The starting design is an antibody Fv that sits against helices and loops of a bacterial XRE family transcriptional regulator. Every structure here is a prediction, and all statements about binding are drawn from those models rather than from measurement. Residues are numbered sequentially along each chain.

Target: MAMTKAILEKWLVAQKRHRLSDRQVQMARELGLNPDKLGKIDNHRQEVWKTPLPQFIEDIYFKRFKREEPETVKPLKQIMAEMEVKKKQQKAKKEERRKQRALSSGSEE

Starting design: VH: EVQLVESGGGLVQPGGSLRLSCAASGFDIDDSDLHWVRQAPGKGLEWVAAIWPIIGETYYADSVKGRFTISADTSKNTAYLQMNSLRAEDTAVYYCSRDGYSFALDVWGQGTLVTVSS VL: DIQMTQSPSSLSASVGDRVTITCRASQDVKKYLAWYQQKPGKAPKLLIYSASKLFSGVPSRFSGSRSGTDFTLTISSLQPEDFATYYCQQGSSTPDTFGQGTKVEIK

In silico complex, binder last:
């Protein structure tokens, strides 16, 4: 499922707040974790028996998928850049269609 | 205080069904992984099923796949084990337990006995 | 599935003895190995998590160690209240399998 800009922004905040690497963010997204709820897991200071969140993500990823690495790691900044390129391409397509409709209609006045 | 309390055990005939409940207090069940572990009389511990609410996944031992279903109702702070097509070898005390993200079961209920006998 | 082979099945020891129980995983479970104590008629209690970390409220005479896929629970000076059955469990990969148990009897 494609990531929305709103979800991307939540992950950017979560990545910074919880000090997650791009690899760990990729794992967390593949697991389906909610970026707004990571604070409930990231409480090793209060509950020392809990695995620290970055390590927890890696270990639960292995437990779920039986592999230690994602097939690809796409940094959030790269996803953001791709969204901007797609937005510009859609704008260009709409502008070209508008020009074509105007040429067809303008010949009649 | 953190507690788990199981209920719903009893005597049932082979092929029958039961639903076990695991009521949690002192913590939210959606902040933990919940497990069912069983122990046949005089025998060791056998892992049965788990629900990981944080990722929305359920897992089952091969011996119960297709017959048992683990679920959770966060509004009631309760997990369930639906047991269908029960067999004599399912006779056991069923424990509910919590993994508070230590990858170990740090809270246990006192268990509920399920007896499958004709 | 990961098999957990626990030994011995039972042992007898005197108060004050050093007791060692071992558990071998059939595959790498990383550090996610737990030890439990179960007394007759009671639910198990967590003793050790992450192979070697003592759970809250557990006496310091209990310790755990790891060498690869071999794990050890040690009771440094056995007490009368340590009569129980002990189980290991791996938490690294589902199904979260248990060892078959070690019954510790006090002479």
């Amino acid at each position: 499922m494609a990531m929305t800009k709103a979800i991307l922004e939540k992950w950017l905040v979560a990545q910074k707040r919880h000090r997650l690497s791009d690899r760990q963010v990729q794992m967390a997204r593949e697991l389906g974790l909610n970026p707004d709820k990571l604070g409930k897991i990231d409480n090793h200071r209060q509950e020392v028996w809990k695995t620290p969140l970055p390590q927890f993500i890696e270990d639960i990823y292995f437990k779920r998928f039986k592999r230690e690495e994602p097939e690809t790691v796409k940094p959030l900044k790269q996803i953001m850049a791709e969204m901007e390129v797609k937005k510009k391409q859609q704008k260009a397509k709409k502008e070209e269609r508008r020009k074509q409709r105007a040429l067809s209609s303008g010949s009649e006045e | 205080e953190v507690q788990l309390v199981e209920s719903g055990g009893g005597l049932v005939q082979p092929g029958g069904s039961l639903r076990l409940s695991c009521a949690a207090s002192g913590f939210d069940i959606d902040d933990s992984d919940l497990h069912w572990v069983r122990q046949a009389p005089g025998k060791g511990l056998e892992w049965v099923a788990a629900i990981w609410p944080i990722i929305g996944e359920t897992y089952y031992a091969d011996s119960v796949k297709g017959r048992f279903t683990i679920s959770a109702d966060t509004s009631k702070n309760t997990a369930y084990l639906q047991m269908n097509s029960l067999r004599a070898e399912d006779t056991a005390v069923y424990y509910c337990s919590r993994d508070g993200y230590s990858f170990a079961l740090d809270v246990w209920g006192q268990g509920t006995l399920v007896t499958v006998s004709s | 599935d990961i098999q957990m082979t626990q030994s011995p099945s039972s042992l007898s020891a005197s108060v004050g003895d050093r007791v060692t129980i071992t558990c071998r995983a059939s595959q790498d479970v990383k550090k996610y190995l737990a030890w439990y104590q179960q007394k007759p008629g009671k639910a198990p209690k967590l003793l050790i998590y992450s192979a070697s970390k003592l759970f809250s409220g557990v006496p310091s005479r209990f310790s755990g160690s790891r060498s690869g896929t071999d794990f050890t629970l040690t009771i440094s000076s056995l007490q009368p209240e340590d009569f129980a059955t002990y189980y290991c469990q791996q938490g690294s990969s589902t199904p979260d399998t248990f060892g078959q148990g070690t019954k510790v009897e006090i002479k």

In heavy-chain CDR-H3, Tyr101 rests against target Ile41, Lys50 and Phe56, and Phe103 against target Phe56, Asp59, Ile60 and Lys63. Light-chain Tyr49 and Phe55 meet target Trp49. Salt bridges join heavy-chain Asp31 and Glu57 to target Lys40 and Arg64, and light-chain Lys30 and Asp96 to target Asp59 and Lys63, respectively. This design is the current lead as the rounds begin.

Problem: What happens in round 1, with heavy-chain Ile55→Phe and Tyr101→Asp plus light-chain Ser92→Tyr and Ser93→Gln?

Solution: Predicted binding is much weaker, and no reliable complex emerges. Aspartate puts a charge where a ring covered target Ile41 and Phe56, plausibly a costly exchange, though the other mutations may contribute.

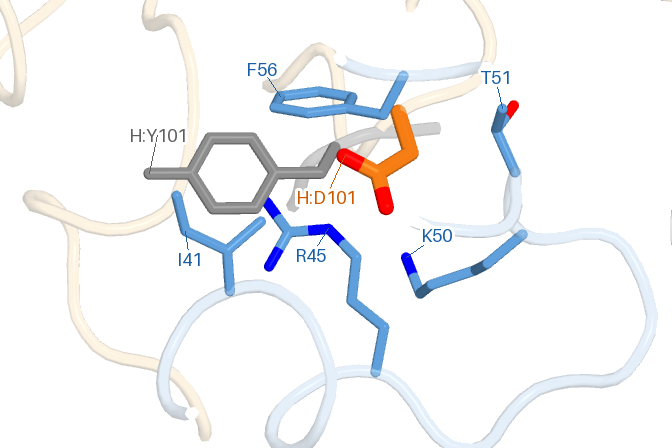
Heavy-chain Tyr101→Asp near target Ile41, Lys50 and Phe56, with the old side chain gray, the new one orange and target residues blue. These views use one predicted model apiece and draw its polar contacts as dashes; some don't hold up in repeat predictions, and the text doesn't count them.

Problem: How does round 2 fare, combining heavy-chain Asp30→Glu and Ser102→Asn with light-chain Ser92→Gly and Thr94→Pro?

Solution: These mutations are expected to reduce affinity. Heavy-chain Glu30 gains a salt bridge to target Lys40, but Asn102 only grazes target Trp49. Light-chain Pro94, which has no backbone NH, loses threonine's backbone hydrogen bond to target Lys66. Hydrophobic contacts with target Leu31 and Leu33 also lapse.

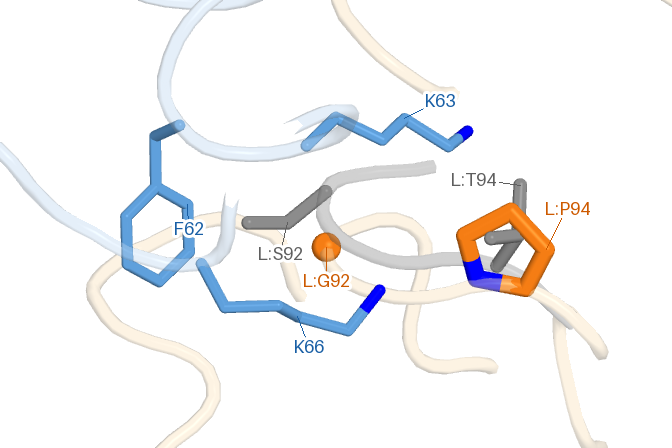
Light-chain Thr94→Pro and Ser92→Gly beside target Phe62, Lys63 and Lys66.

Problem: What follows from light-chain Phe55→Leu and Asp96→Ile in round 3?

Solution: The variant is expected to be a much weaker binder and cannot be placed with confidence. It gives up an aromatic partner for target Trp49 and the salt bridge to target Lys63; either could matter.

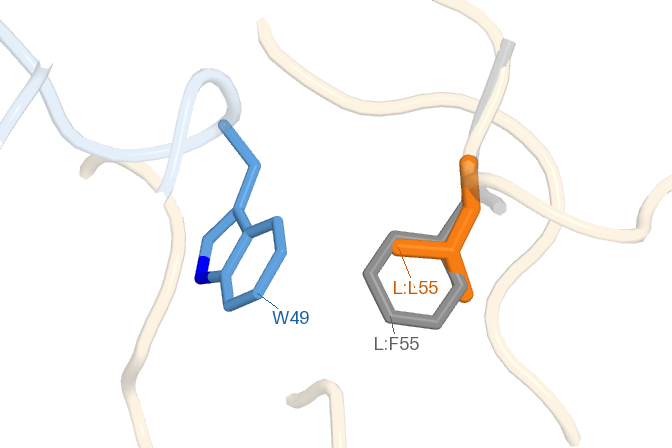
Light-chain Phe55→Leu beside target Trp49, overlaid on the earlier pose.

Problem: Round 4 makes heavy-chain Tyr59→Glu and Tyr101→Arg with light-chain Lys30→Tyr and Tyr49→Phe. What is the effect?

Solution: Predicted binding is far weaker, with the pose uncertain. Arginine may suit the hydrophobic patch beside target Lys50 poorly, and light-chain Tyr30 cannot keep the salt bridge to target Asp59.

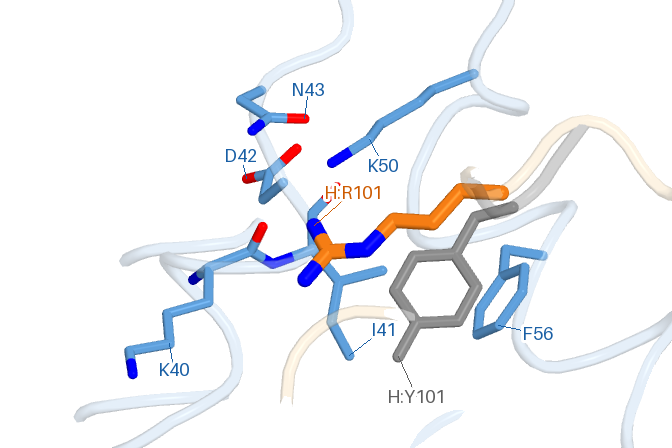
Heavy-chain Tyr101→Arg near target Ile41, Lys50 and Phe56, overlaid on the earlier pose.

Problem: What about round 5, with heavy-chain Ile54→Glu, Gly100→Asn and Tyr101→Ile plus light-chain Asp96→His?

Solution: The set is expected to reduce affinity sharply, and no dependable pose results. Possible causes include a charge facing target Leu33 and Ile41, the missing heavy-chain Tyr101 ring, and the loss of target Lys63's acidic partner.

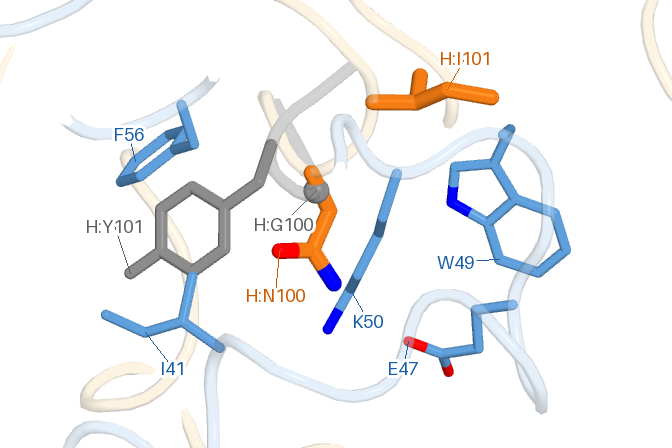
Heavy-chain Tyr101→Ile and Gly100→Asn near target Ile41, Trp49 and Phe56, overlaid on the earlier pose.

Problem: How do light-chain Tyr32→Trp and Thr94→Val compare in round 6?

Solution: Predicted binding is about the same, so neither is kept. Tryptophan still lies against target Asp59 but drops the hydrogen bond, and valine loses the backbone bond to target Lys66. A new salt bridge from light-chain Lys30 to target Glu68 may compensate.

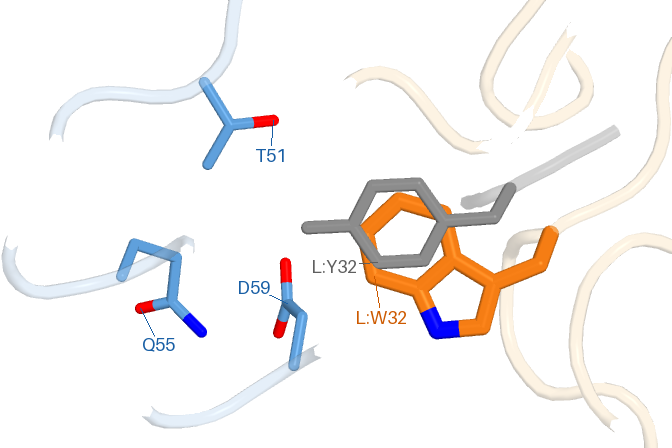
Light-chain Tyr32→Trp near target Thr51, Gln55 and Asp59.

Problem: Round 7 brings heavy-chain Asp31→Leu and Tyr101→Phe with light-chain Tyr32→His and Tyr49→Asn. What changes?

Solution: Expected affinity hardly moves, and the current lead stays. Phenylalanine reproduces tyrosine's contacts, histidine still hydrogen-bonds to target Asp59, and asparagine bonds to the backbone of target Trp49. Leucine touches target Lys40 without the salt bridge, suggesting that this charge pair is dispensable.

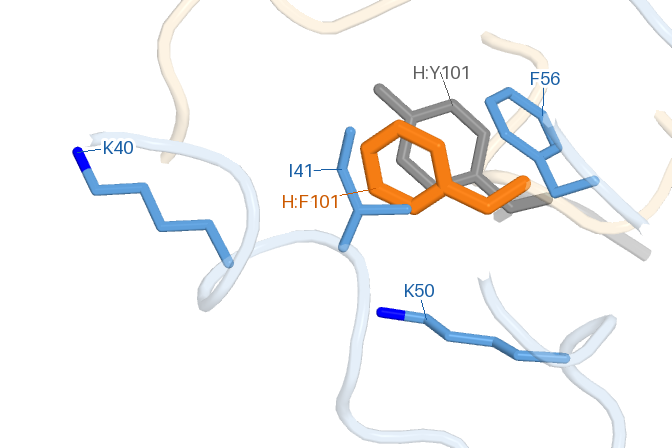
Heavy-chain Tyr101→Phe among target Lys40, Ile41, Lys50 and Phe56.

Problem: What does round 8 yield from heavy-chain Tyr101→Phe, Ser102→Thr and Phe103→His with light-chain Tyr49→Lys?

Solution: A weaker binder is expected, and its placement is unreliable. Since heavy-chain Phe101 is tolerated in round 7, suspicion falls elsewhere, perhaps on polar histidine replacing the ring against target Phe56 and Ile60.

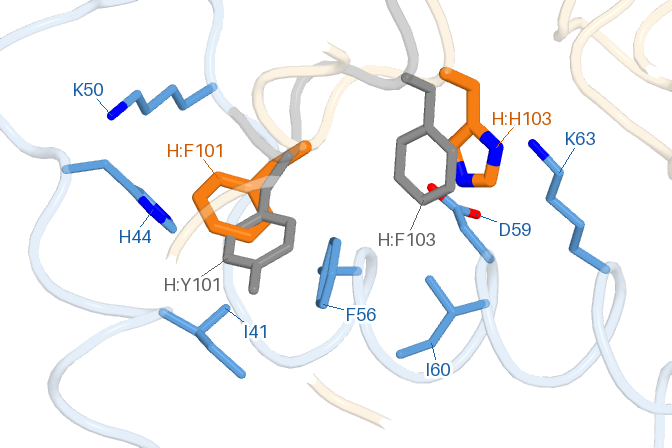
Heavy-chain Tyr101→Phe and Phe103→His near target Ile41, Phe56, Ile60 and Lys63.

Problem: Where does round 9 land, with heavy-chain Asp31→Asn and Asp106→Gly plus light-chain Tyr49→Phe and Ser92→Ile?

Solution: Predicted binding is essentially unchanged, and nothing carries forward. The salt bridge to target Lys40 and the hydrogen bond to target Trp49 disappear. Possibly offsetting this, light-chain Ile92 meets target Phe62 and heavy-chain Arg98 pairs with target Glu47.

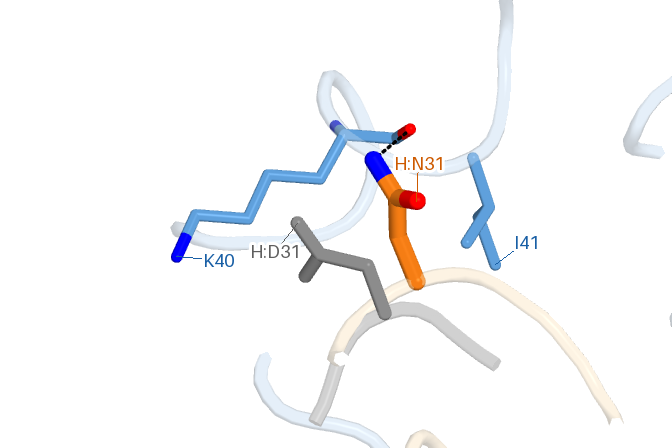
Heavy-chain Asp31→Asn beside target Lys40 and Ile41.

Problem: What if round 10 pairs heavy-chain Tyr101→Phe with light-chain Ser92→Ile?

Solution: Expected affinity stays level, leaving the current lead in place. Phenylalanine again covers target Ile41, Lys50 and Phe56, so tyrosine's hydroxyl seems unnecessary. Isoleucine reaches target Asp59 and Phe62 without evident net benefit.

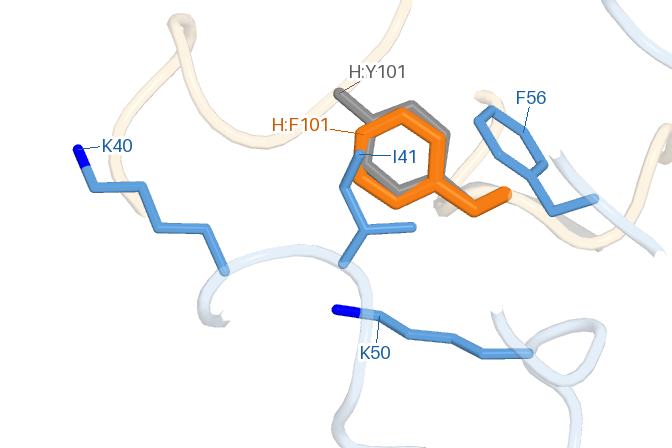
Heavy-chain Tyr101→Phe against target Ile41, Lys50 and Phe56.

Problem: Round 11 has heavy-chain Tyr59→Gln and Tyr101→Ile with light-chain Tyr49→Ser and Asp96→Ser. How does it do?

Solution: Predicted binding is weaker, without a trustworthy pose. As in round 5, the ring over target Phe56 and the salt bridge to target Lys63 go together, so their effects cannot be separated.

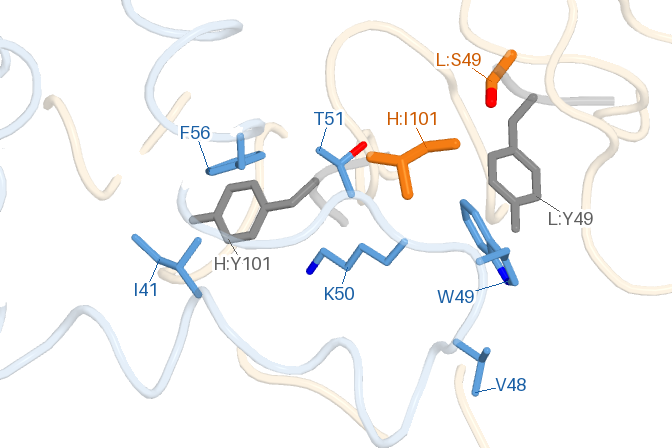
Heavy-chain Tyr101→Ile and light-chain Tyr49→Ser near target Ile41, Trp49 and Phe56.

Problem: What comes of heavy-chain Ile54→Leu and light-chain Tyr49→Ala in round 12?

Solution: The pair is expected to enhance affinity, and this variant becomes the current lead. Leucine keeps the contacts with target Leu33 and Ile41. Alanine, in the framework, only brushes target Trp49, perhaps making room for light-chain Lys53, which now lies against that ring. Heavy-chain Gly100 gains a backbone hydrogen bond to target Lys50, while Tyr101 loses its bond to target Thr51. Neither mutation can be credited alone.

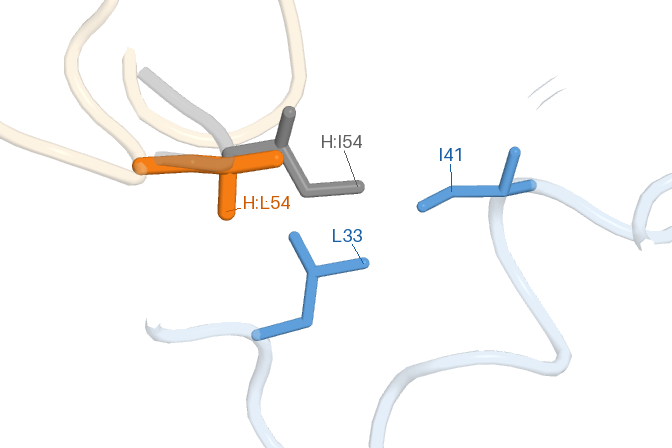
Heavy-chain Ile54→Leu beside target Leu33 and Ile41.

Problem: How does the current lead respond in round 13 to heavy-chain Tyr101→Arg and light-chain Thr94→Pro?

Solution: Predicted binding is weaker. Arginine still touches target Ile41 and Phe56 and bonds to the former's backbone, but its charge sits near target Lys50, probably causing repulsion. Proline settles against target Lys63, and the heavy-chain Gly100 hydrogen bond vanishes.

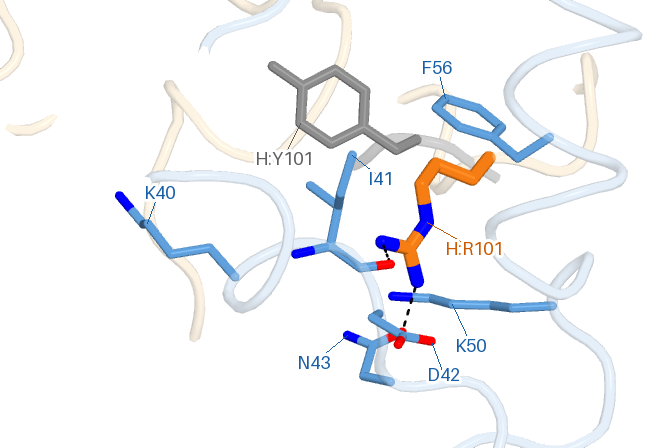
Heavy-chain Tyr101→Arg near target Ile41, Lys50 and Phe56.

Problem: What does round 14 produce with heavy-chain Asp31→Ile, Ser32→His and Ser102→Gly plus light-chain Lys30→Ile?

Solution: A much stronger binder is expected, and all four mutations enter the current lead. Their own contacts explain little: heavy-chain Ile31 touches target Lys40 without a salt bridge, Gly102 skims target Trp49, and neither heavy-chain His32 nor light-chain Ile30 holds a lasting contact. The gain may be indirect. Heavy-chain Asp33 now pairs with target Arg64, and Trp52 leaves target Lys63 to meet target Leu33 and hydrogen-bond to the backbone of target Leu31.

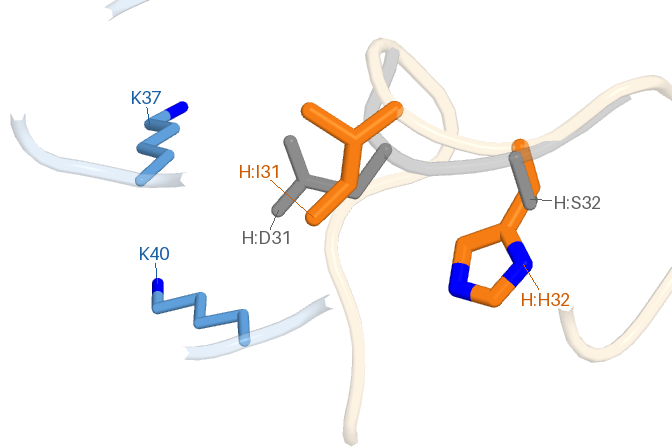
Heavy-chain Asp31→Ile and Ser32→His near target Lys37 and Lys40, with the old binder overlaid on the new pose.

Problem: Round 15 tries heavy-chain Ala50→Ile, Tyr101→Phe and Phe103→Leu with light-chain Thr94→Ile. What results?

Solution: Predicted binding is far weaker. The pose shifts: heavy-chain Leu103 no longer reaches target Phe56 or Ile60, and Phe101 moves to target Trp49 and Lys50. Target Arg64 loses both its hydrogen bond from light-chain Thr94 and its salt bridge from heavy-chain Asp33. Leucine may be too small an anchor.

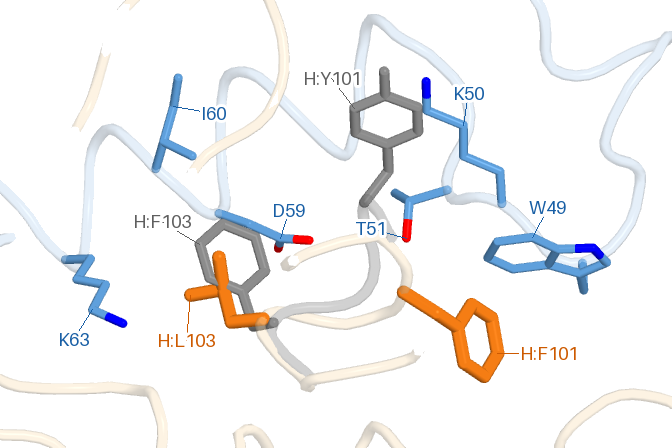
Heavy-chain Tyr101→Phe and Phe103→Leu near target Trp49, Lys50, Asp59 and Lys63, with the old binder overlaid on the new pose.

Problem: How does round 16 turn out, with heavy-chain Leu54→Ile, Tyr59→Leu and Phe103→Tyr plus light-chain Leu54→Phe?

Solution: These mutations are expected to reduce affinity greatly, and the model finds no convincing pose. Heavy-chain Leu59 cannot supply tyrosine's hydrogen bond to the backbone of target Arg64, and Tyr103's added hydroxyl may fit poorly beside target Phe56 and Ile60.

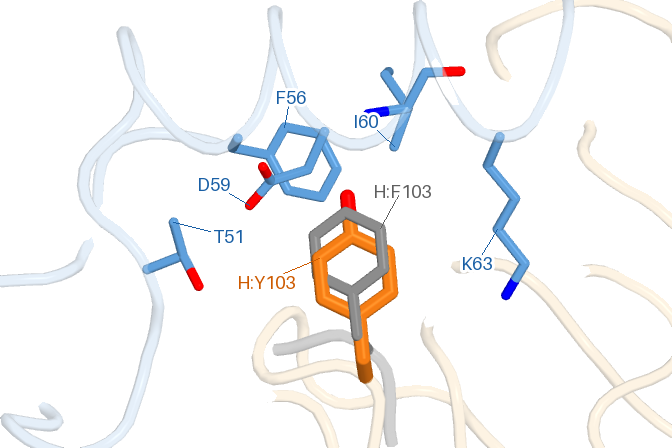
Heavy-chain Phe103→Tyr near target Phe56, Asp59, Ile60 and Lys63.

The best design is therefore that of round 14, with predicted binding far stronger than at the start. It carries heavy-chain Asp31→Ile, Ser32→His, Ile54→Leu and Ser102→Gly, and light-chain Lys30→Ile and Tyr49→Ala.

Final design: VH: EVQLVESGGGLVQPGGSLRLSCAASGFDIDIHDLHWVRQAPGKGLEWVAAIWPLIGETYYADSVKGRFTISADTSKNTAYLQMNSLRAEDTAVYYCSRDGYGFALDVWGQGTLVTVSS VL: DIQMTQSPSSLSASVGDRVTITCRASQDVIKYLAWYQQKPGKAPKLLIASASKLFSGVPSRFSGSRSGTDFTLTISSLQPEDFATYYCQQGSSTPDTFGQGTKVEIK

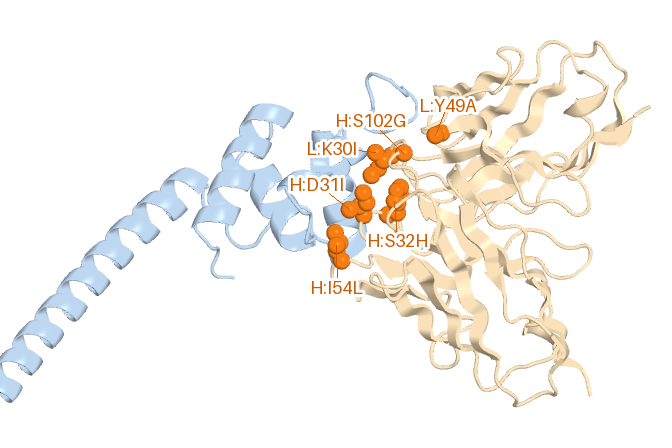
The final complex, with the target pale blue, the binder pale orange and side chains that differ from the start as orange spheres.

For this target, the predictions favor an aromatic ring at heavy-chain 101 and phenylalanine at 103, covering target Ile41, Phe56 and Ile60. Heavy-chain Trp52 and Leu54 add hydrophobic contact around target Leu33, while light-chain Ala49, Lys53 and Phe55 surround target Trp49.

The target's basic residues find acidic partners: light-chain Asp96 for Lys63, heavy-chain Asp33 for Arg64, and heavy-chain Asp28 and Asp30 for Lys37. Heavy-chain Tyr59 and light-chain Thr94 also hydrogen-bond to target Arg64, and light-chain Lys31 and Tyr32 engage target Asp59. Heavy-chain position 31 needs no charge.

Although mutations always come in groups here, the predictions argue against charged or aliphatic residues at heavy-chain 101, replacing heavy-chain Phe103 or light-chain Asp96, and proline at light-chain 94.